# A three-helix minibinder for NADH-quinone oxidoreductase subunit C

The starting design is a 67-residue minibinder that lays its first and third helices against bacterial NADH-quinone oxidoreductase subunit C. All structures and binding effects described here are inferred by computation, not observed in experiments.

Target sequence: MTLEDIFKKLKEKFQDGVLELKIPDEKYKGDAFIMIDAKKNHAVLKYLKEEASLLFDNLLCISGVDYKDYFSVVYHLHSYTHLHKVVIKVHLQERENPKLDSAFDLWKGANWLEREIFDILGIHFSNHPDLRRILLPDDWEGYPLRKDYKTQETWHGIKVGM

Starting binder: FKNQEEFFEFARRMARLKVDTMAKDKDEGEKLFQKFVNRAEDLIKQGKPFIHLAMAKIQFLRELQNQ

The predicted pose of the binder on its target:
Amino acid sequence: MTLEDIFKKLKEKFQDGVLELKIPDEKYKGDAFIMIDAKKNHAVLKYLKEEASLLFDNLLCISGVDYKDYFSVVYHLHSYTHLHKVVIKVHLQERENPKLDSAFDLWKGANWLEREIFDILGIHFSNHPDLRRILLPDDWEGYPLRKDYKTQETWHGIKVGM
Amino acid sequence: FKNQEEFFEFARRMARLKVDTMAKDKDEGEKLFQKFVNRAEDLIKQGKPFIHLAMAKIQFLRELQNQ
Repeated sequence: MTLEDIFKKLKEKFQDGVLELKIPDEKYKGDAFIMIDAKKNHAVLKYLKEEASLLFDNLLCISGVDYKDYFSVVYHLHSYTHLHKVVIKVHLQERENPKLDSAFDLWKGANWLEREIFDILGIHFSNHPDLRRILLPDDWEGYPLRKDYKTQETWHGIKVGM
Repeated sequence: FKNQEEFFEFARRMARLKVDTMAKDKDEGEKLFQKFVNRAEDLIKQGKPFIHLAMAKIQFLRELQNQ
């Protein structure tokens, strides 16, 4: 299926849960993506994995980005059966307690990817089986990839600052 | 993780995934990836603590996002 075919199929199933199809142009040079509503994220991802014409059974990556006004969580998905790819983006406006349903039940590879995003950005993944830091120590204060993060100079006497 | 080499193996794989998906400029993304790998290998050779490897990975992610 083409990306436009995938978008139409998602839009038919989820209506206002599917927000936008973005394709590269003069201003936007990134990968093409489909924007979805955070409240429908898990249902859309499940449909992408399980629908016979879609069968996105391979999670390539989950990424988190802080754009100040919102967080973005990005899924890169692939189907071994259909040899097609899709990029899914979700925006989270909440700064203090951003959260999204975990994809771990759909792809076991989501485990450490979601832990890394939690560790560095503080995005909580609901229903993750073991959501805890994976890079930083458990007693580390703050989330170092947030735009408002203040860099620590030392941690327990070890120099870690810039 | 059992040791720094196992941690670095994981961190390198994850860094590769991030470059392949997040980099706006692929050539600059590859430079950032190689910078991280070189720094991490040097830290391991010097016997630095795991927190320094973690900080190197975080700096890589920060630079990748700021492209």

On binder helix 1, Phe7, Phe10 and Met14 cover the target's Leu135, Ile134, Trp112 and Leu113. Binder Lys18 forms a salt bridge with target Glu116 and a hydrogen bond to the backbone of target Ile62, while Thr21 and Met22 rest on the target's strands. Binder helix 3 runs along mostly nonpolar loops, with Ile51 against target Pro137, Trp140 and Val160, and Ile58 against target Leu136 and Pro144. Its Lys57 makes a second salt bridge with Glu116.

Each mutant is built on and compared with the baseline, the best design up to that point.

## Helix 3 and the target's loops

The mutant F1L, P49V, A54K is predicted to leave binding about the same, so the starting design remains the baseline. Binder positions 1 and 49 give up their contacts with target Ile134 and Ile158, and Lys54 lies against target Leu135 as alanine does. Elsewhere, binder Lys18 loses its salt bridge but gains a hydrogen bond to target Ser63, so losses and gains may cancel.

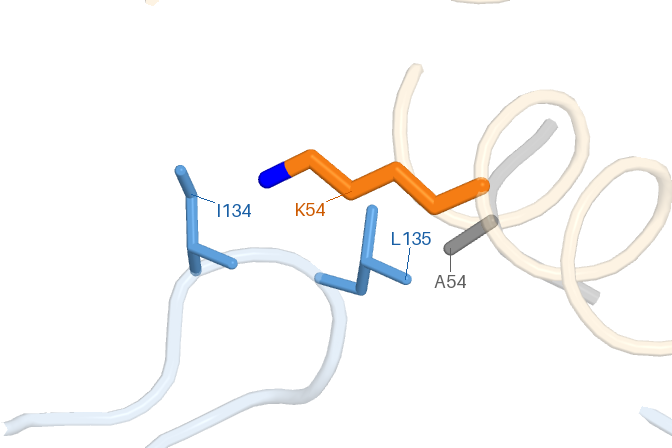
The A54K change beside Ile134 and Leu135, with the old side chain gray, the new one orange and target residues blue. Here and below, any dashes link polar atoms that lie close in one sampled model; the text counts only contacts that most of the models share.

Together, V19A, H52N and K57Y are predicted to improve binding, and this mutant becomes the baseline. Binder Tyr57 replaces the salt bridge to target Glu116 with a hydrogen bond and packs against both Glu116 and Leu135. A ring that offers a polar tip and a broad nonpolar face plausibly suits this mixed patch, although no change is isolated here. Binder Asn52 keeps the hydrogen bond to the target's Lys159 backbone, Ile58 now reaches target Ile120, and position 19 makes no lasting contact.

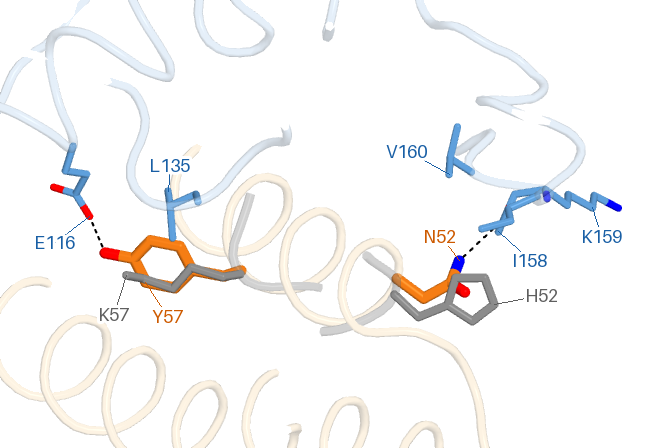
K57Y and H52N with target Glu116, Leu135, Ile158 and Lys159.

Combining N52F, I58L and L61N is computed to be unfavorable. Binder Phe52 touches target Ile158, but its side chain cannot hydrogen-bond, and the link to Lys159 disappears. Leu58 trades target Leu136 for Met162, while Asn61 sets a polar amide against target Leu145. Binder Lys18 also loses its hold on target Cys61 and Ile62. Any of these could contribute.

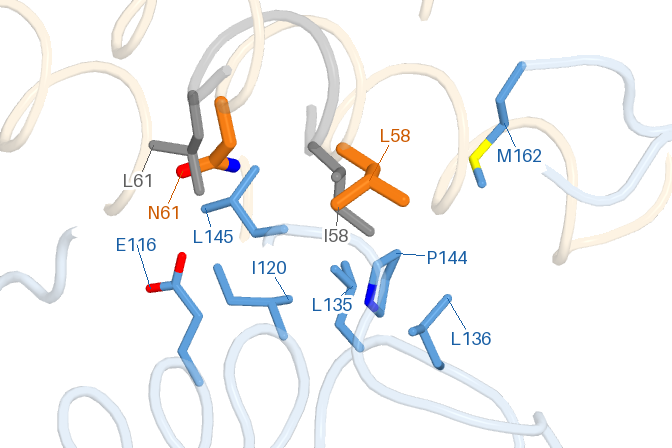
I58L and L61N among target Ile120, Leu136, Pro144, Leu145 and Met162.

Q65V alone is computed to be neutral and is not kept. The binder's new valine still meets the target's Val65, but lacks the glutamine's hydrogen bond to the Gly64 backbone and its contact with Leu145. These interactions near the end of helix 3 appear dispensable.

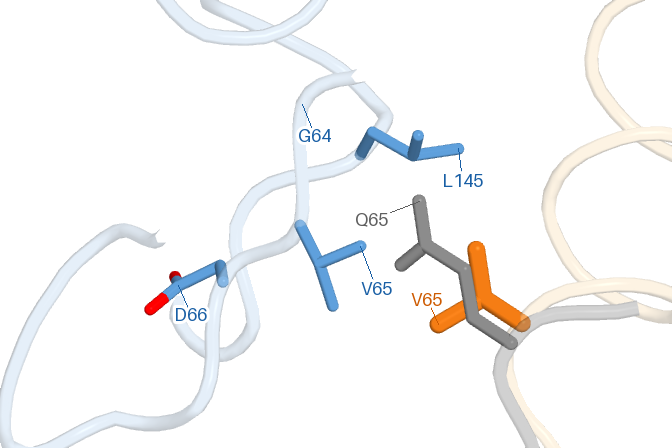
Q65V next to target Gly64, Val65 and Leu145.

Binding is predicted to be impaired by P49Q, I51M and L61H. Binder Met51 gains target Trp155 but leaves Trp140 and Ile158, suggesting that a flexible, unbranched chain fits this hollow less well than isoleucine. His61 brings a more polar ring to target Leu145 and Ile120, which may also carry a cost. Gln49 keeps the proline's contact with Ile158.

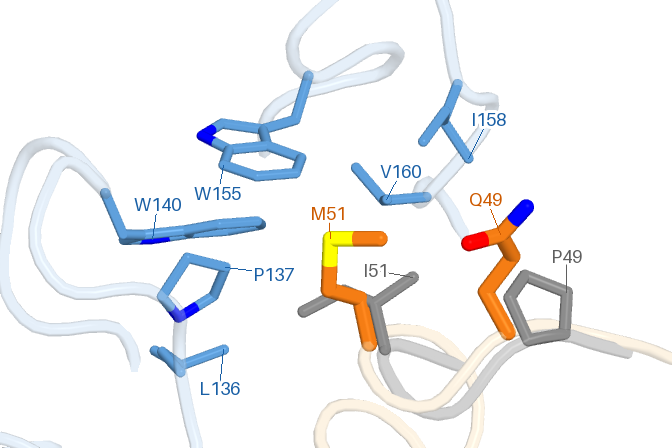
I51M and P49Q near target Pro137, Trp140, Trp155, Ile158 and Val160.

## The strands, Glu116 and the Lys159 backbone

The pair L17M and T21M has a neutral predicted effect, leaving the baseline as it is. Both binder methionines retain contact with target Cys61 and reach further, Met17 to Leu113 and Met21 to Leu60. The backbone hydrogen bond from position 21 to target His76 is no longer seen, which may offset the extra packing.

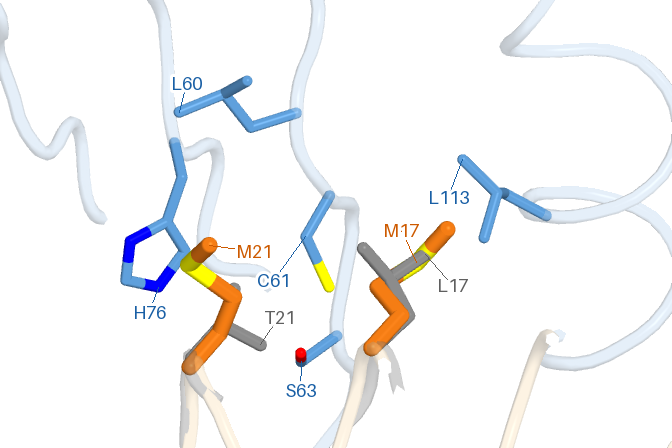
T21M and L17M against target Leu60, Cys61, His76 and Leu113.

K18N with Y57H is predicted to impair binding. The binder's lysine does three jobs, packing on target Cys61, hydrogen-bonding to the Ile62 backbone and pairing with Glu116. The short, uncharged asparagine replaces them with a hydrogen bond to target Ser63. Binder His57 still bonds to Glu116 but no longer packs against it. Both changes thin out the contacts around this glutamate, a likely reason for the result.

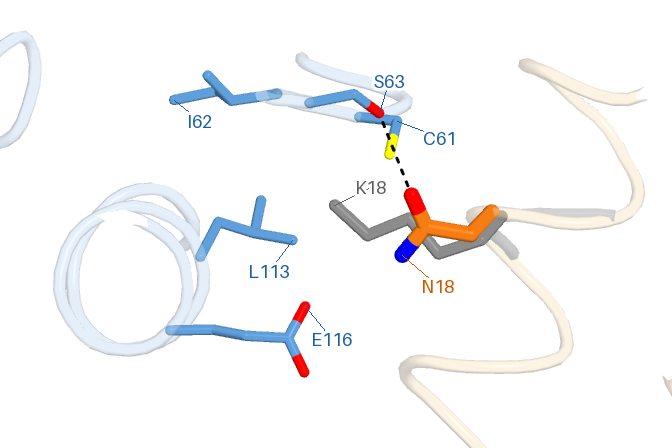
K18N with target Cys61, Ile62, Ser63 and Glu116.

For N52Y, the computed effect is essentially nil, and asparagine stays. Binder Tyr52 preserves the hydrogen bond to the target's Lys159 backbone and adds packing on Ile158 and Lys159. An aromatic ring evidently fits here, so bulk alone is unlikely to explain the earlier mutant containing Phe52.

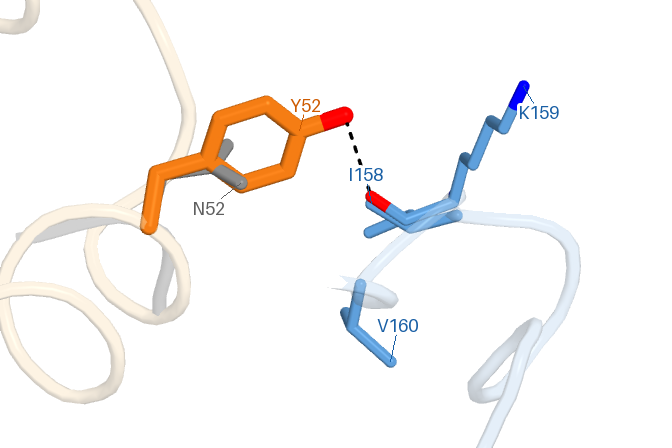
N52Y alongside target Ile158, Lys159 and Val160.

## The nonpolar surface from Leu135 to Met162

R62L is predicted neither to improve nor to impair binding, and is not carried forward. The binder loses its hydrogen bond to the backbone of target Pro144, while the leucine keeps contact with Met162 and adds Leu145. Nonpolar packing seems an even exchange for that bond.

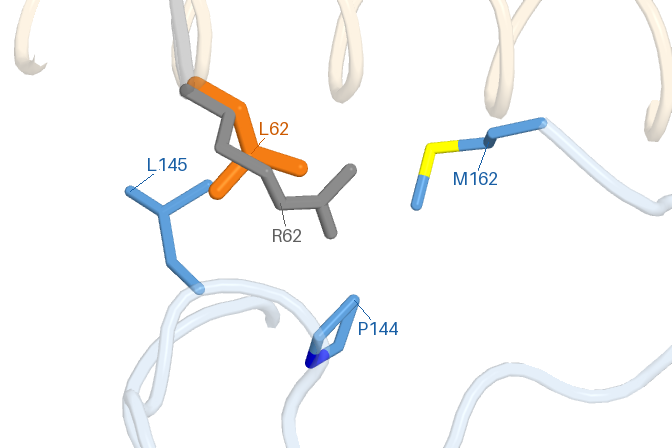
R62L beside target Pro144, Leu145 and Met162.

The changes F10L, I51E and I58R are computed to be strongly unfavorable. No reliable bound structure emerges, so the new contacts cannot be described. In the baseline, binder Phe10 covers target Trp112 and Ile134, and both isoleucines sit among nonpolar target side chains. Placing charges at those two sites would mean stripping them of water with little compensation, which probably compounds the loss of the aromatic ring.

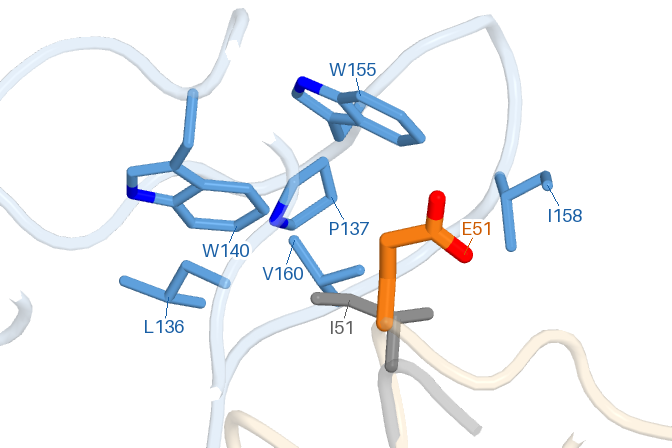
I51E with target Leu136, Pro137, Trp140, Trp155 and Val160.

On its own, A11L is predicted to improve binding, and it joins the baseline. Binder Leu11 only grazes target Leu135, and neighboring Phe7 loses its contact with that residue, while Arg62 gains one with target Leu145. These shifts hardly explain the gain. The larger side chain may instead help the binder's helices pack together.

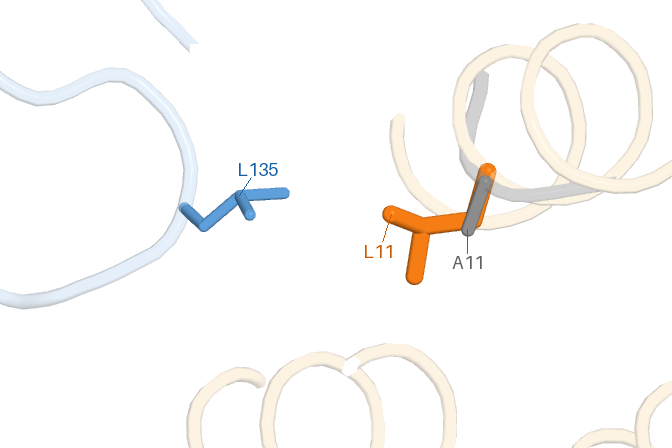
A11L near target Leu135.

R39K plus I58P is computed to be unfavorable. Binder Lys39, on helix 2, gains a hydrogen bond to the backbone of target Met162, but Pro58 keeps only Pro144, giving up Ile120 and Leu136. Proline also lacks the backbone NH that a helix needs. A disturbed helix 3 would fit the accompanying loss of contacts from binder Ile51, Asn52 and Ala54.

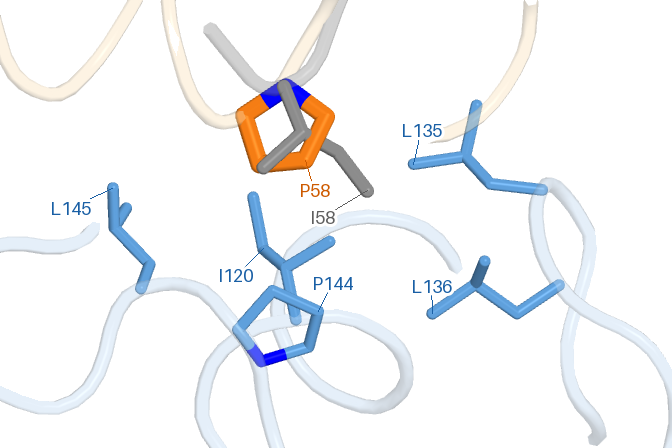
I58P among target Ile120, Leu136 and Pro144.

## The edges of the interface

M22L makes no appreciable difference to predicted binding, so methionine is retained. Either binder residue rests on target Ser63, suggesting that this spot has little preference between nonpolar side chains of similar size.

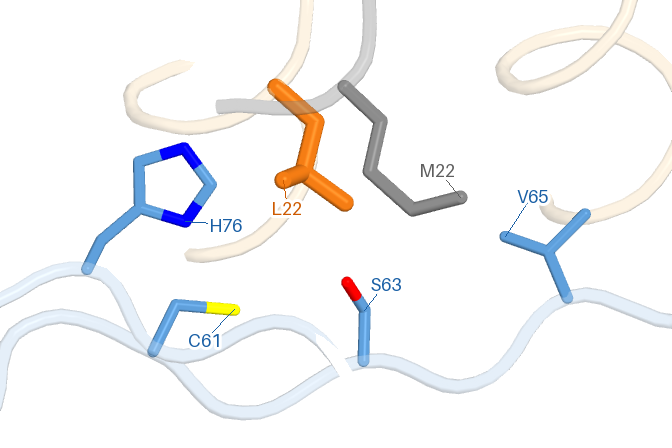
M22L near target Cys61, Ser63, Val65 and His76.

K45R and N52H are jointly computed to be neutral, and neither is adopted. Binder position 45 stays clear of the target, and the restored His52 bonds to the target's Lys159 backbone just as asparagine does. This hints that the earlier gain from V19A, H52N and K57Y owes little to position 52.

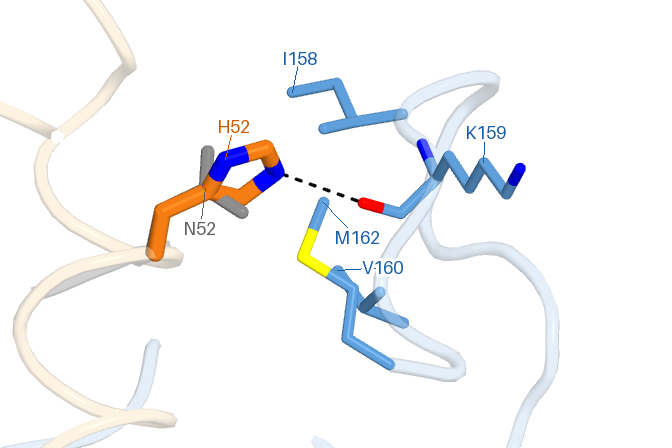
N52H beside target Ile158, Lys159 and Val160.

P49S with F50K is computed to be favorable, and both enter the baseline. Neither new residue holds a steady contact with the target, and the proline's contact with Ile158 is lost. Elsewhere, binder Ile51 reaches target Trp155, Phe7 returns to Leu135, and Asn66 hydrogen-bonds to Lys147. Serine often caps the start of a helix, so the pair may act indirectly by reseating helix 3.

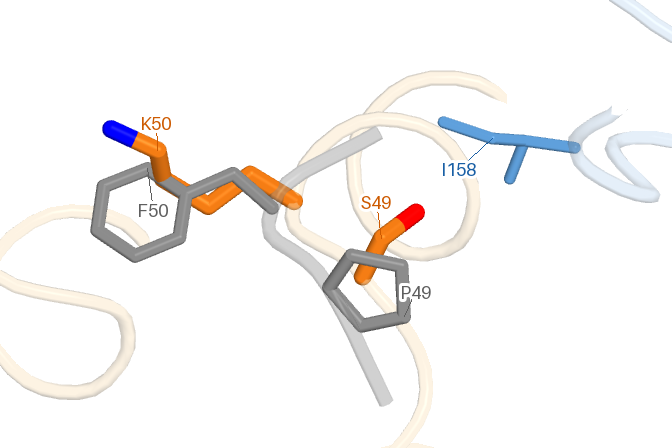
P49S and F50K near target Ile158.

## The central faces of helices 1 and 3

The mutant L17F, T21S, I58T is predicted to impair binding severely. Binder Phe17 makes only glancing contact with target Leu60 and Cys61, and Ser21 remains on Cys61 and His76 without the backbone hydrogen bond. The smaller, more polar Thr58 loses target Ile120 and Leu136, and binder Met55 leaves Trp140. Weaker packing along both helices is a reasonable explanation.

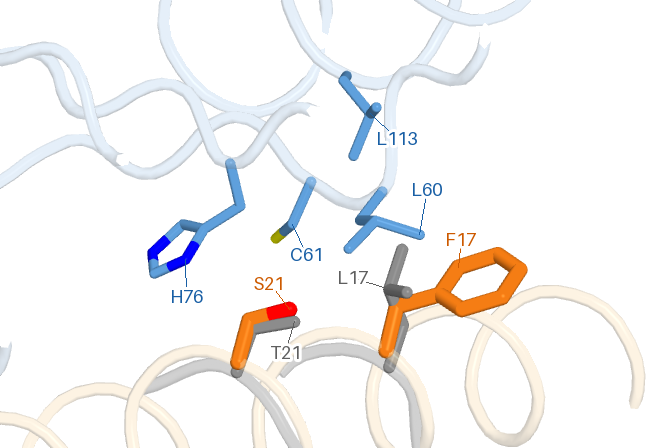
T21S and L17F facing target Leu60, Cys61 and His76.

I51F, Y57E and Q65V together are computed to be highly unfavorable. Binder Glu57 brings a negative charge close to target Glu116, where tyrosine supplies a hydrogen bond, making repulsion a likely cause. Phe51 keeps the isoleucine's partners and adds target Ile158, but its bulk may displace neighboring Asn52, whose bond to Lys159 is lost. Binder Val65 makes only faint contacts, though that change is neutral alone on an earlier baseline.

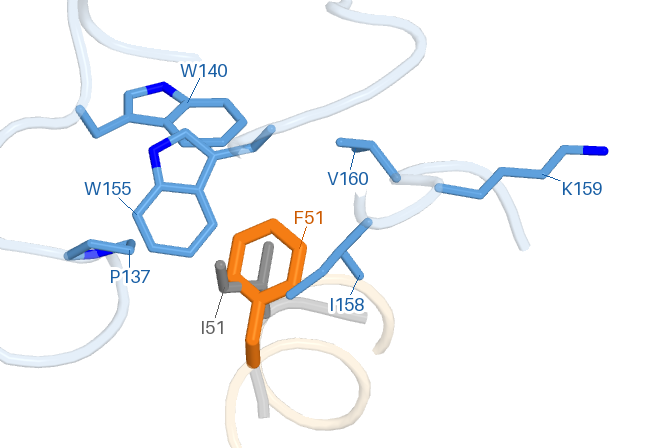
I51F among target Pro137, Trp140, Trp155, Ile158 and Val160.

With F7Y and A54L, predicted binding is greatly impaired. Binder Tyr7 adds a hydrogen bond to the backbone of target Leu135, and Leu54 extends to Leu136. However, binder Ile58 loses Leu136, and Arg62 and Asn66 let go of target Leu145 and Lys147. Crowding around Leu135 may shift helix 3. Since the earlier mutant with Lys54 is tolerated, any problem at 54 would more likely be branching than length, and Tyr7 could equally be responsible.

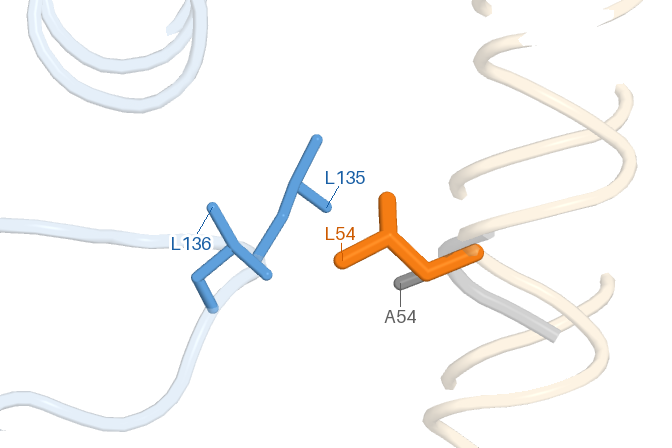
A54L against target Leu135 and Leu136.

## The assembled interface

The best design carries A11L, V19A, P49S, F50K, H52N and K57Y. Its predicted binding is far better than that of the starting design, and its interface is modelled with confidence.

Final binder: FKNQEEFFEFLRRMARLKADTMAKDKDEGEKLFQKFVNRAEDLIKQGKSKINLAMAYIQFLRELQNQ

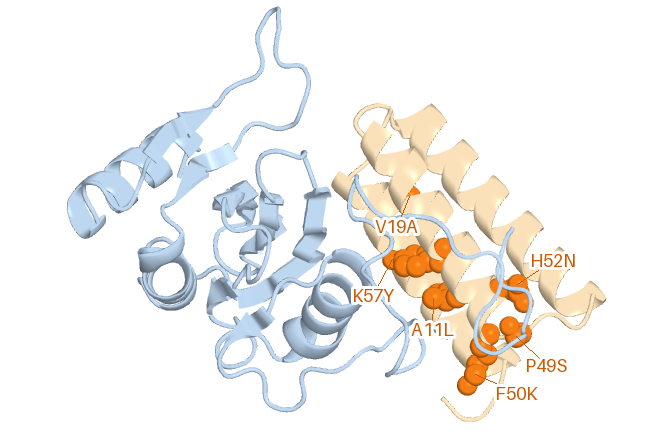
The final complex, with the target pale blue, the binder pale orange and side chains that differ from the start as orange spheres.

## What the target wants from a binder

The predictions favor a well-fitted nonpolar face on helix 3. Binder Ile51 sits among target Pro137, Trp140, Trp155 and Val160, Ile58 spans Ile120, Leu136 and Pro144, and Leu61 covers Leu145. Every mutant replacing one of these is computed to be unfavorable, although each also carries other changes. On helix 1, the favored design keeps Phe7, Phe10 and Met14 over the target's Leu135, Trp112, Ile134 and Leu113, with Leu17 and Thr21 on Cys61.

Around target Glu116, the predictions favor a long, positive side chain at binder position 18 and a tyrosine at 57 that both bonds and packs. Position 52 accepts asparagine, histidine or tyrosine, each hydrogen-bonding to the target's Lys159 backbone. Positions 22, 62 and 65 tolerate the nonpolar substitutions tried. Leu11 and the Ser49–Lys50 pair are favored despite little direct contact.

The predictions argue against charges at binder positions 51 and 58, proline within helix 3, polar residues at 61, an acid facing target Glu116, and combined extra bulk at 7 and 54. Added contacts are not enough in themselves, particularly when they come at the expense of the packing around Ile58.